# Shaping a small helical binder for an IS200/IS605 transposase

The target is an IS200/IS605 family transposase, or possibly one domain of it. Its binding site is a set of strands bordered by loops.

Target sequence: MRYDLKSSSHSVYSLNYHLILVVKYRRKIFTNQGIIDELKERTRNIAKNYDIQIANQEVDKDHMHILFSSKPTSNLTKFINALKTGTSKSIRHRFDVEDKLWNNVFWSDSYCLITTGEVTLGQLKKYVESQGEDNATNTKNKD

Starting binder, 63 residues: SREERLRALHDAALDLMEELQERGIDPTPPDADDELGRLRELARAAQRVTVRAWEAVQEMKRQ

Predicted starting complex, target first:
């Protein structure tokens, strides 16, 4: 039996992230509560499709912070791409924001995604201990 | 005030983070000790300061 093989105990194992999305050239798009509410609601709806649990969302005039958790197998790249596309489409459809955009671009091409390691480290240690073996420890790669 | 200073720090770090990313400076670790590698280290530092300053502001709002 391979002792680094995943088991059902892996289901208690989640990763926590801090995501920052920034409007292109920091254009001030999120200037009223209606736009902010739409952004947050659409984000929650998209997250459901990717097995992402939103813990917190904070929106300022030109960027948003999203705290979320996922499983190690979640496709974060697809989630973030869907998030940028879906929120941009929804806001452009419902609100008159085109005058504020730089060259018809909503989000910056890049984003910040950082793991928050405290919960993840504890869960990973518990997983390793539950296997009773020491050859698969990989705790040093958490931030 | 402390909150104003933390928000100013957050804003400055966010500006730096975006400037480097707009220039294509990816925050992944470099192989070499050269100018690109130093800029990537700066990009990673900007990301961390942005996050930590934001967290500090959120904590103050709970107080």
């Amino acid at each position: 039996m391979r002792y680094d093989l995943k088991s059902s105990s892996h289901s208690v194992y989640s990763l926590n992230y801090h995501l920052i999305l920034v409007v292109k050239y920091r254009r001030k798009i999120f200037t009223n509560q209606g736009i902010i509410d739409e952004l947050k609601e659409r984000t929650r709806n998209i997250a459901k499709n990717y097995d992402i649990q939103i813990a917190n969302q904070e929106v300022d005039k030109d960027h948003m912070h999203i705290l979320f958790s996922s499983k190690p197998t979640s496709n974060l790249t697809k989630f973030i791409n869907a998030l940028k596309t879906g929120t941009s489409k929804s806001i452009r459809h419902r609100f008159d924001v085109e005058d504020k955009l730089w060259n018809n671009v909503f989000w910056s091409d890049s984003y910040c995604l950082i793991t928050t390691g405290e919960v993840t480290l504890g869960q990973l240690k518990k997983y390793v201990e539950s296997q009773g073996e020491d050859n698969a420890t990989n705790t040093k790669n958490k931030d | 005030s402390r909150e104003e200073r933390l928000r100013a720090l957050h804003d400055a770090a966010l500006d730096l983070m975006e400037e480097l990313q707009e220039r294509g400076i990816d925050p992944t670790p470099p192989d070499a000790d050269d100018e690109l590698g130093r800029l990537r280290e700066l990009a990673r530092a900007a990301q961390r300061v942005t996050v930590r300053a934001w967290e500090a502001v959120q904590e103050m709002k709970r107080q």

Every structure and outcome here comes from computation, with no assay behind it. Each design makes swaps in the working design, the best binder so far. Residues belong to the binder unless marked as the target's.

## The loop contacts and neighbouring strands

Design 1. Does Leu14→Phe + Gln21→Lys + Arg48→Ile + Gln58→Glu disrupt association with the target?

Prediction: No, association is about the same, and the starting binder stays. In a shifted pose, Phe14 adds target Val22 to leucine's contacts, and Lys21 keeps a hydrogen bond to target Ser110. Glu58 bonds to target Asn56 but nears the like charge of target Glu58, while Asp11 loses its salt bridge to target Arg26. Gains and losses may cancel.

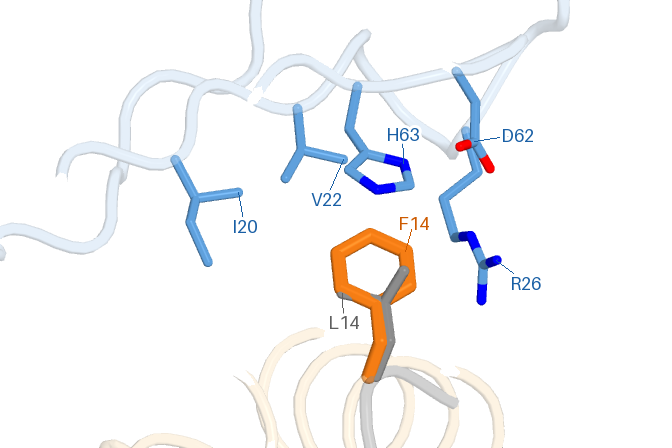
Leu14→Phe is overlaid on the new pose, with the old side chain gray, the new one orange, and target residues including Val22, Arg26 and His63 blue. Dashes in these pictures mark polar contacts in a single prediction; only those that persist from model to model count as bonds in the text.

Design 2. Is the Glu22→Asp variant predicted to be the better binder?

Prediction: No, it is comparable and is not kept. The pose shifts, but the shorter acid on helix 1 still pairs with target Lys24 and rests against target Tyr25.

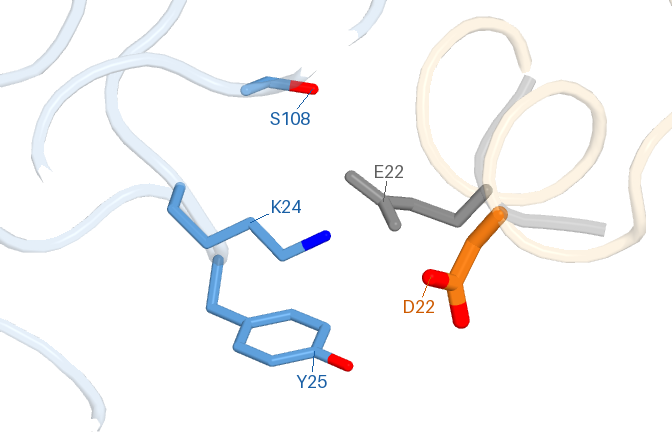
Glu22→Asp is shown with target Lys24, Tyr25 and Ser108.

Design 3. Is His10→Tyr + Leu14→Phe + Met17→Phe + Val51→Ala tolerated without loss of predicted affinity?

Prediction: No, much affinity is lost, and no reliable pose emerges. His10 had hydrogen-bonded to target His65, and Val51 had covered target His18 and Ile114. Phe14 was tolerated in design 1, which casts suspicion on the other swaps or their combination.

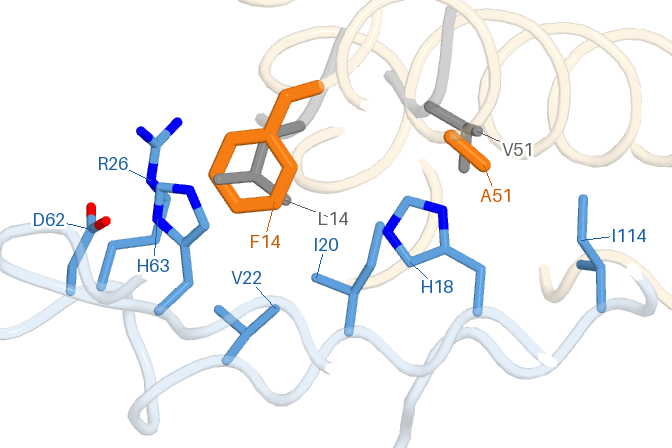
Leu14→Phe and Val51→Ala appear with target His18, Arg26, His63 and Ile114.

Design 4. How does Met17→Trp + Thr50→Ala + Glu55→Gln alter the interaction?

Prediction: The interaction is enhanced, and this becomes the working design. On helix 1, Met17 lay against target Cys112 alone. Trp17 also reaches target Ile20, Val22 and Tyr111 and hydrogen-bonds to target Ser110, so its broad ring seems suited to this largely nonpolar patch. On helix 2, Ala50 mostly releases target Ile20, while Gln55 bonds to target His18. The three effects cannot be separated here.

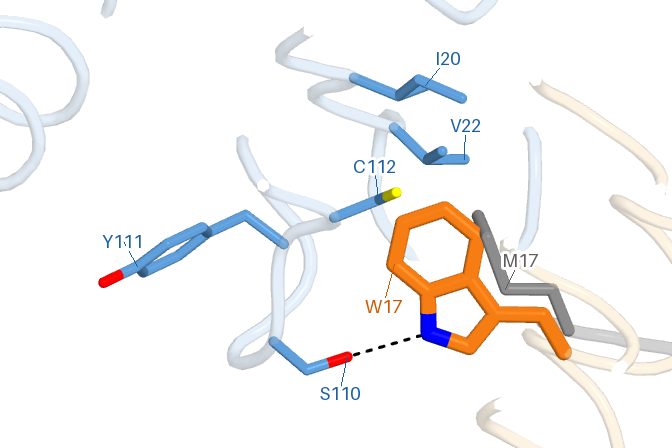
Met17→Trp is overlaid on the new pose among target Ile20, Val22, Ser110, Tyr111 and Cys112.

Design 5. Does Arg2→Met + Ala50→Leu + Arg52→Gly compromise modelled binding?

Prediction: Yes, binding is compromised. Leu50 meets target Ile20, but the pose shifts and Trp17 loses both that contact and its bond to target Ser110. Gly52 gives up arginine's packing against target Tyr127, and Met2 loses faint contacts with target Gln131 and Gly132. Leucine may compete with tryptophan for room, or glycine may loosen the helix.

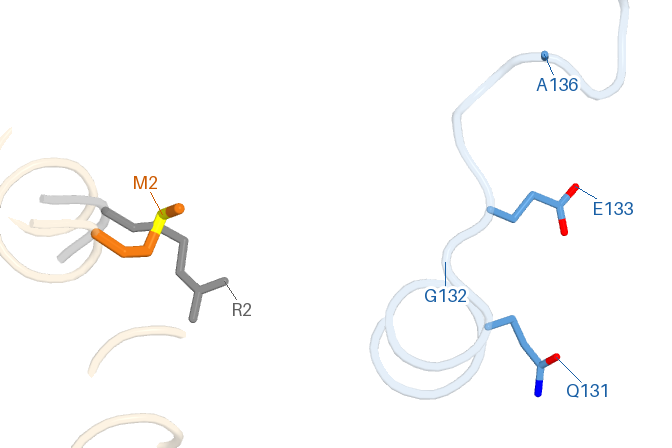
Arg2→Met is shown with target Gln131, Gly132 and Glu133.

Design 6. Is the Gln21→Lys variant expected to bind more strongly than the working design?

Prediction: No, it is far weaker, with no dependable pose. Gln21 had hydrogen-bonded to the side chain and backbone of target Ser110, and lysine cannot both donate and accept as an amide does. Yet design 1 tolerated Lys21, so the cost apparently depends on its surroundings.

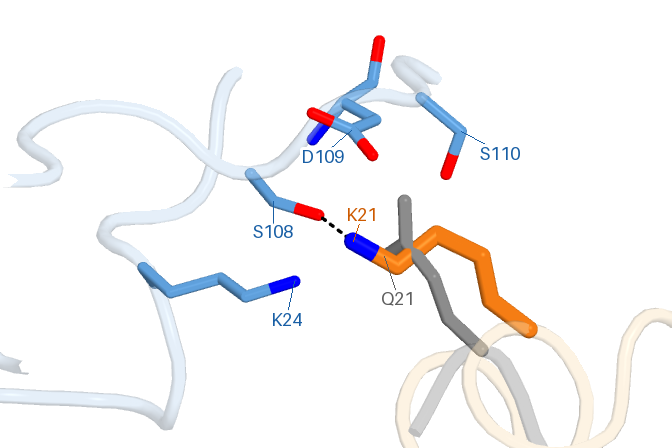
Gln21→Lys appears with target Ser108, Asp109 and Ser110.

## The strand surface and its rim

Design 7. Does Trp17→Met disrupt association with the target?

Prediction: Yes, association is disrupted. Methionine keeps target Tyr111 and Cys112 but loses target Ile20, Val22 and the bond to Ser110. The pose shifts, and Gln21 also loses its bonds to that serine. This lone reversal shows that tryptophan contributes, probably by spanning the patch.

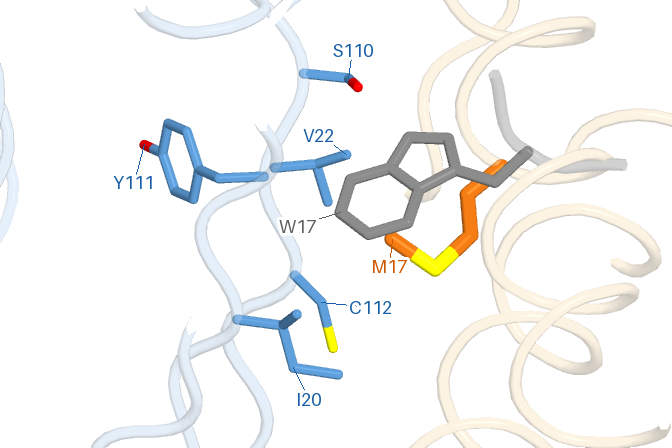
Trp17→Met is shown among target Ile20, Val22, Tyr111 and Cys112.

Design 8. Is the Trp54→Asn variant predicted to be the better binder?

Prediction: No, it is far worse and cannot be placed with confidence. From helix 2, Trp54 had covered target His18, Glu58, His65 and Leu67 and hydrogen-bonded to that glutamate. Asparagine can donate a hydrogen bond but is probably too small to replace the ring's packing.

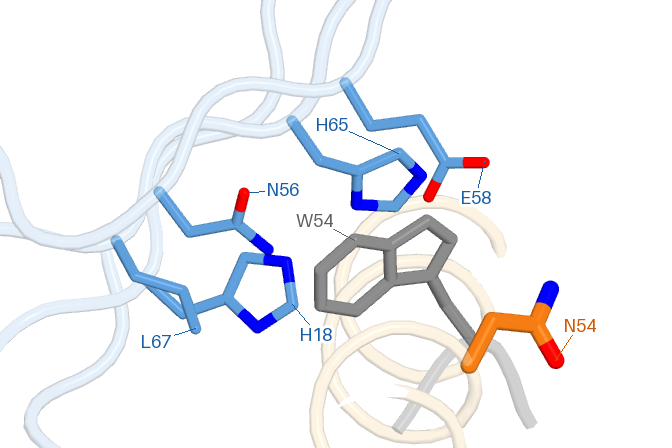
Trp54→Asn is laid onto the earlier pose beside target His18, Glu58, His65 and Leu67.

Design 9. Is Glu22→Asp tolerated in the present working design without loss of predicted affinity?

Prediction: Yes, affinity even improves, and the swap is kept. Glu22 had lost its salt bridge in design 4 and only leaned on target Tyr25. In a shifted pose, Asp22 adds a hydrogen bond to that tyrosine, which may explain why a swap that was neutral in design 2 now helps.

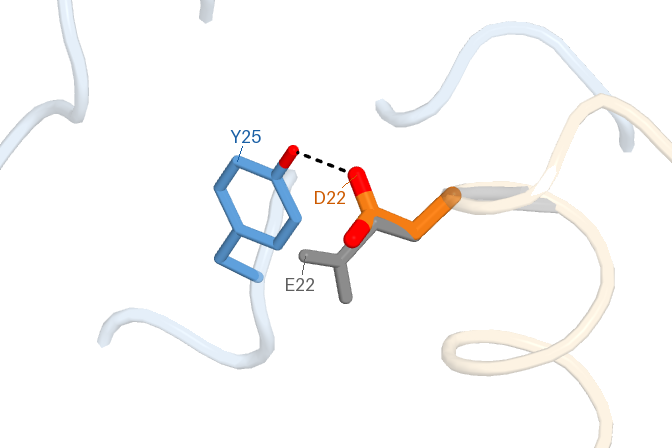
Glu22→Asp is overlaid on the new pose beside target Tyr25.

Design 10. How does Leu14→Glu + Gln21→Phe + Gln47→Asp + Gln58→Asn alter the interaction?

Prediction: It is greatly diminished, leaving the pose uncertain. Leu14 had rested on target Arg26 and His63, and the glutamines had bonded to target Ser110, the Tyr111 backbone and Glu58, respectively. Phenylalanine's side chain cannot make such bonds and the shorter residues may not reach, but no single cause is isolated.

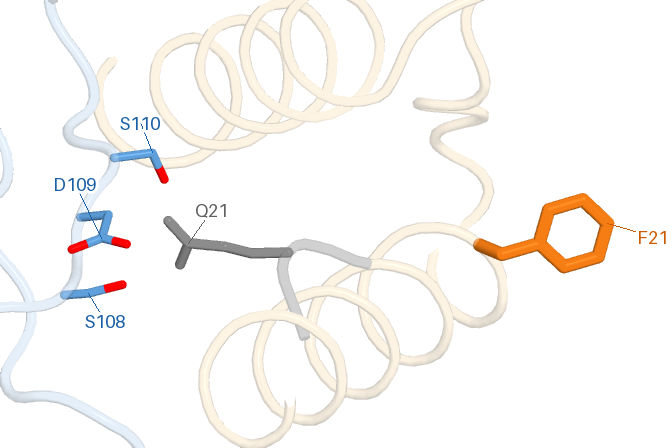
Gln21→Phe is laid onto the earlier pose beside target Ser108, Asp109 and Ser110.

Design 11. Does Glu18→Met + Gln21→Ser + Leu36→Ile + Gln55→Asn compromise modelled binding?

Prediction: No, it strengthens binding, and all four swaps carry forward. As the pose shifts, Met18 trades glutamate's contacts with target Tyr25 for packing against target Val22, Arg26 and Ser108. Ser21 gives up glutamine's hydrogen bonds, and Asp22 loses its bond to target Tyr25, so those bonds are dispensable here. Ile36 makes no lasting contact, and Asn55 only grazes target His18. Methionine's flexible, nonpolar chain is a plausible but unproven source of the gain.

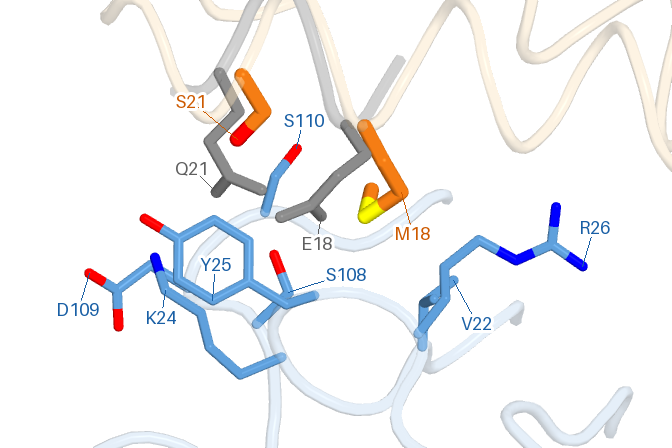
Glu18→Met and Gln21→Ser appear with target Val22, Arg26, Ser108 and Ser110.

## The contact faces of both helices

Design 12. Is the Asp11→Glu + Asp15→Ser + Ala50→Gly + Trp54→Tyr variant expected to bind more strongly than the working design?

Prediction: No, it is far weaker. Glu11 keeps a salt bridge to target Arg26 but loses the backbone hydrogen bond, and Ser15 replaces the second bridge with a hydrogen bond. Tyr54 retains most of tryptophan's contacts but misses target Leu67. Gly50 leaves target Ile20 and may destabilize the helix. These modest losses may add up.

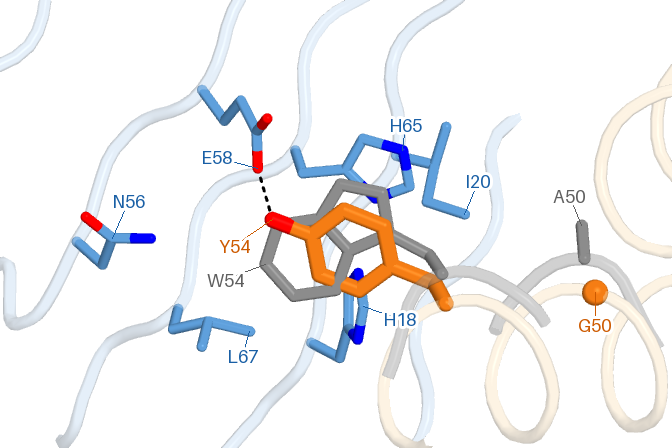
Trp54→Tyr and Ala50→Gly are shown with target His18, Ile20, Glu58 and Leu67.

Design 13. Does Asp11→Tyr + Met18→Leu + Gln47→Phe + Trp54→His disrupt association?

Prediction: Yes, severely, and no trustworthy pose remains. The swaps remove an acid paired with target Arg26 and an amide bonded to the target Tyr111 backbone. They also shrink the ring at 54 and put a branched chain at 18. Any of these could contribute.

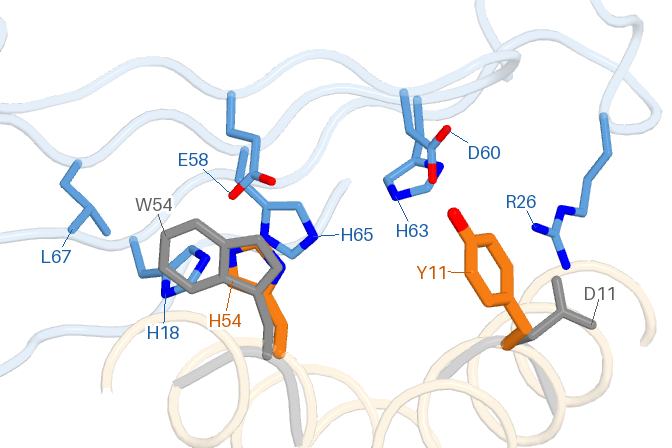
Trp54→His and Asp11→Tyr are laid onto the earlier pose with target His18, Arg26, Glu58 and His65.

Design 14. Is the Leu14→Gln + Trp17→Phe + Asp22→Leu + Gln47→Val variant predicted to be the better binder?

Prediction: No, it is far worse, and its placement is unresolved. The new side chains at 17, 22 and 47 cannot supply the former polar links to target Ser110, Lys24 and Tyr111, while Gln14 makes a packing position polar. The loss may be shared among them.

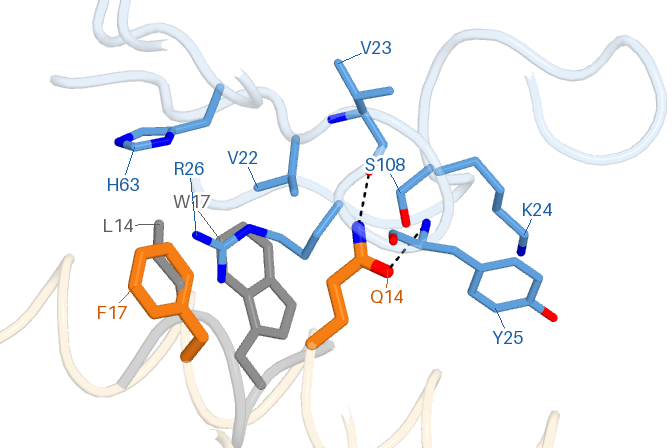
Trp17→Phe and Leu14→Gln appear with target Val22, Arg26 and His63.

Design 15. Is His10→Tyr + Arg48→Ile + Gln58→Glu tolerated without loss of predicted affinity?

Prediction: No, affinity falls. Tyr10 keeps histidine's contacts and adds a bond to target His63, and position 48 still only brushes target Ile114. Binder Glu58, however, replaces a hydrogen bond to target Glu58 with a like charge, and Trp54's bond moves from that acid to target His65. Repulsion is plausible, though design 1 carried Glu58 without net loss, perhaps helped by its bond to target Asn56.

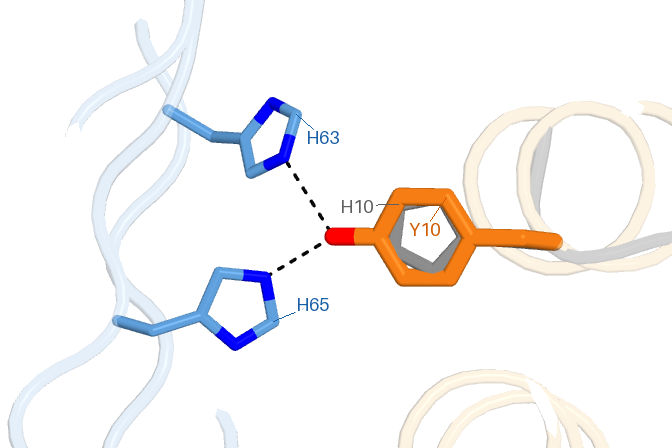
His10→Tyr is overlaid on the new pose beside target His63 and His65.

Design 16. How does Trp17→Met + Ile36→Glu + Gln47→Met alter the interaction?

Prediction: It is sharply diminished. Of tryptophan's partners, Met17 retains only target Cys112, echoing the loss in design 7. Met47 gains target Ile114 but forfeits the hydrogen bond to the target Tyr111 backbone, which may deepen the damage. Position 36 stays out of steady contact.

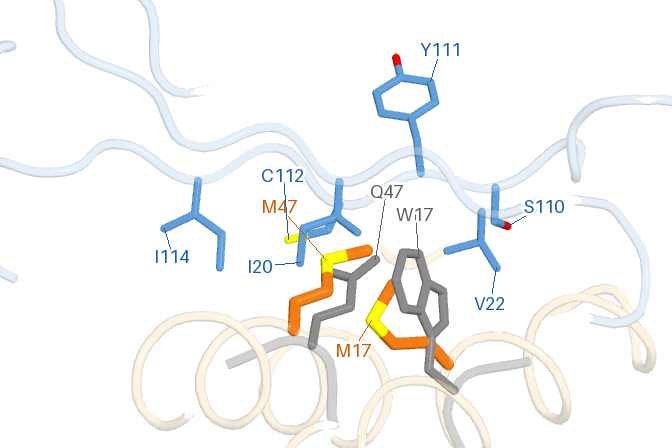
Trp17→Met and Gln47→Met are shown with target Ile20, Tyr111, Cys112 and Ile114.

Design 17. Does Leu14→Lys + Trp54→Leu + Asn55→Ser + Gln58→Asn compromise modelled binding?

Prediction: Yes, heavily, with no convincing pose. Trp54 and Gln58 had both bonded to target Glu58. Leucine lacks tryptophan's donor and breadth, and asparagine has less reach than glutamine. Lys14 may also be repelled by target Arg26.

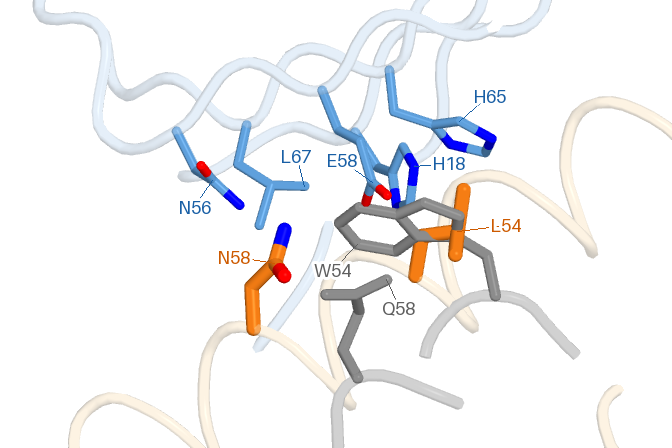
Trp54→Leu and Gln58→Asn are laid onto the earlier pose beside target His18, Asn56 and Glu58.

Design 18. Is the Met18→Tyr + Ser21→Asn + Gln58→Tyr + Lys61→Tyr variant expected to bind more strongly than the working design?

Prediction: No, it is far weaker and has no reliable placement. Ser21 and Lys61 had made only glancing contacts. Bulky tyrosines may fit poorly where Met18 met target Val22 and Gln58 bonded to target Glu58, but the contacts cannot settle this.

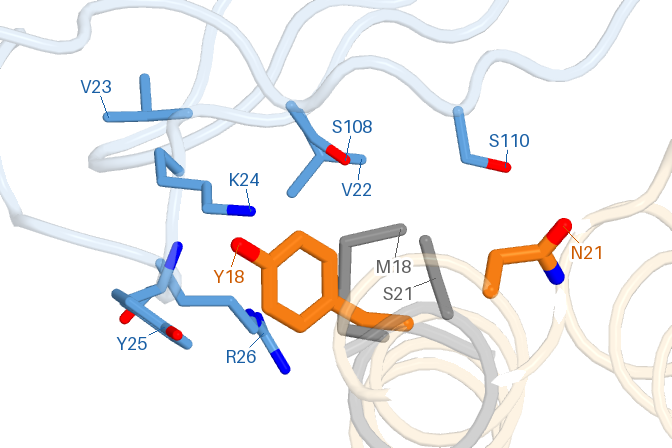
Met18→Tyr and Ser21→Asn are laid onto the earlier pose with target Val22, Arg26, Ser108 and Ser110.

Design 19. Does His10→Asn + Asp15→Trp + Arg44→Met + Trp54→Gln disrupt association?

Prediction: Yes, greatly, and the pose is in doubt. Arg44 had no stable contact, but the other swaps remove a ring against target His63 and His65, an acid paired with target Arg26, and the tryptophan reaching target Leu67. Design 8 suggests that this last loss could be enough.

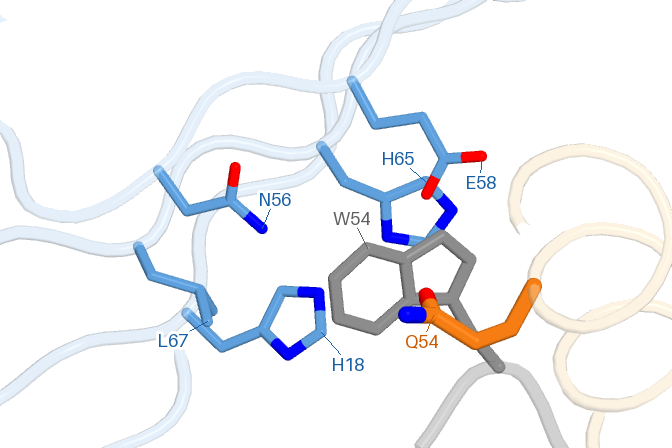
Trp54→Gln is laid onto the earlier pose beside target His18, Glu58, His65 and Leu67.

## The whole interface

Design 11 is the best overall and is predicted to bind far better than the start. It carries Met17→Trp + Glu18→Met + Gln21→Ser + Glu22→Asp + Leu36→Ile + Thr50→Ala + Glu55→Asn.

Final sequence: SREERLRALHDAALDLWMELSDRGIDPTPPDADDEIGRLRELARAAQRVAVRAWNAVQEMKRQ

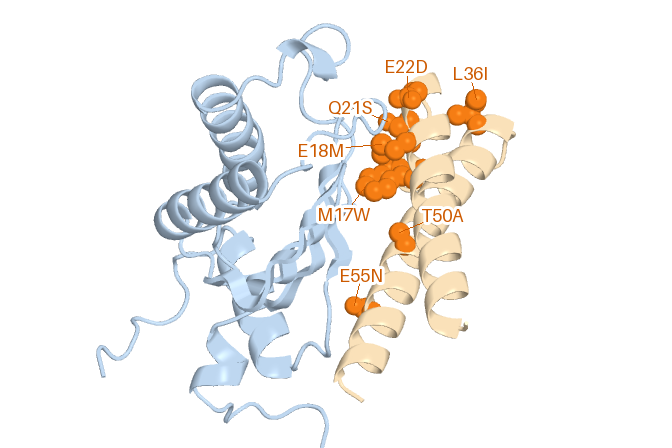
The final complex has the target in pale blue, the binder in pale orange, and side chains changed from the start as orange spheres.

The predictions favor tryptophans at binder positions 17 and 54, each covering a patch of strand while making a hydrogen bond. Single swaps support both, and they also support Asp22 beside target Tyr25 once design 4's swaps are present.

The other preferences rest on grouped swaps and modelled contacts. On helix 1, they are nonpolar chains at 14 and 18, acids at 11 and 15 for target Arg26, and His10 against target His63 and His65. On helix 2, they are Val51 against target His18 and Ile114, and glutamines at 47 and 58 for the target's Tyr111 backbone and Glu58.

The predictions argue against shrinking either tryptophan and against lysine at 21 alongside Trp17, where a small serine is accepted. More tentatively, they disfavor glycine in helix 2 and an acid facing target Glu58.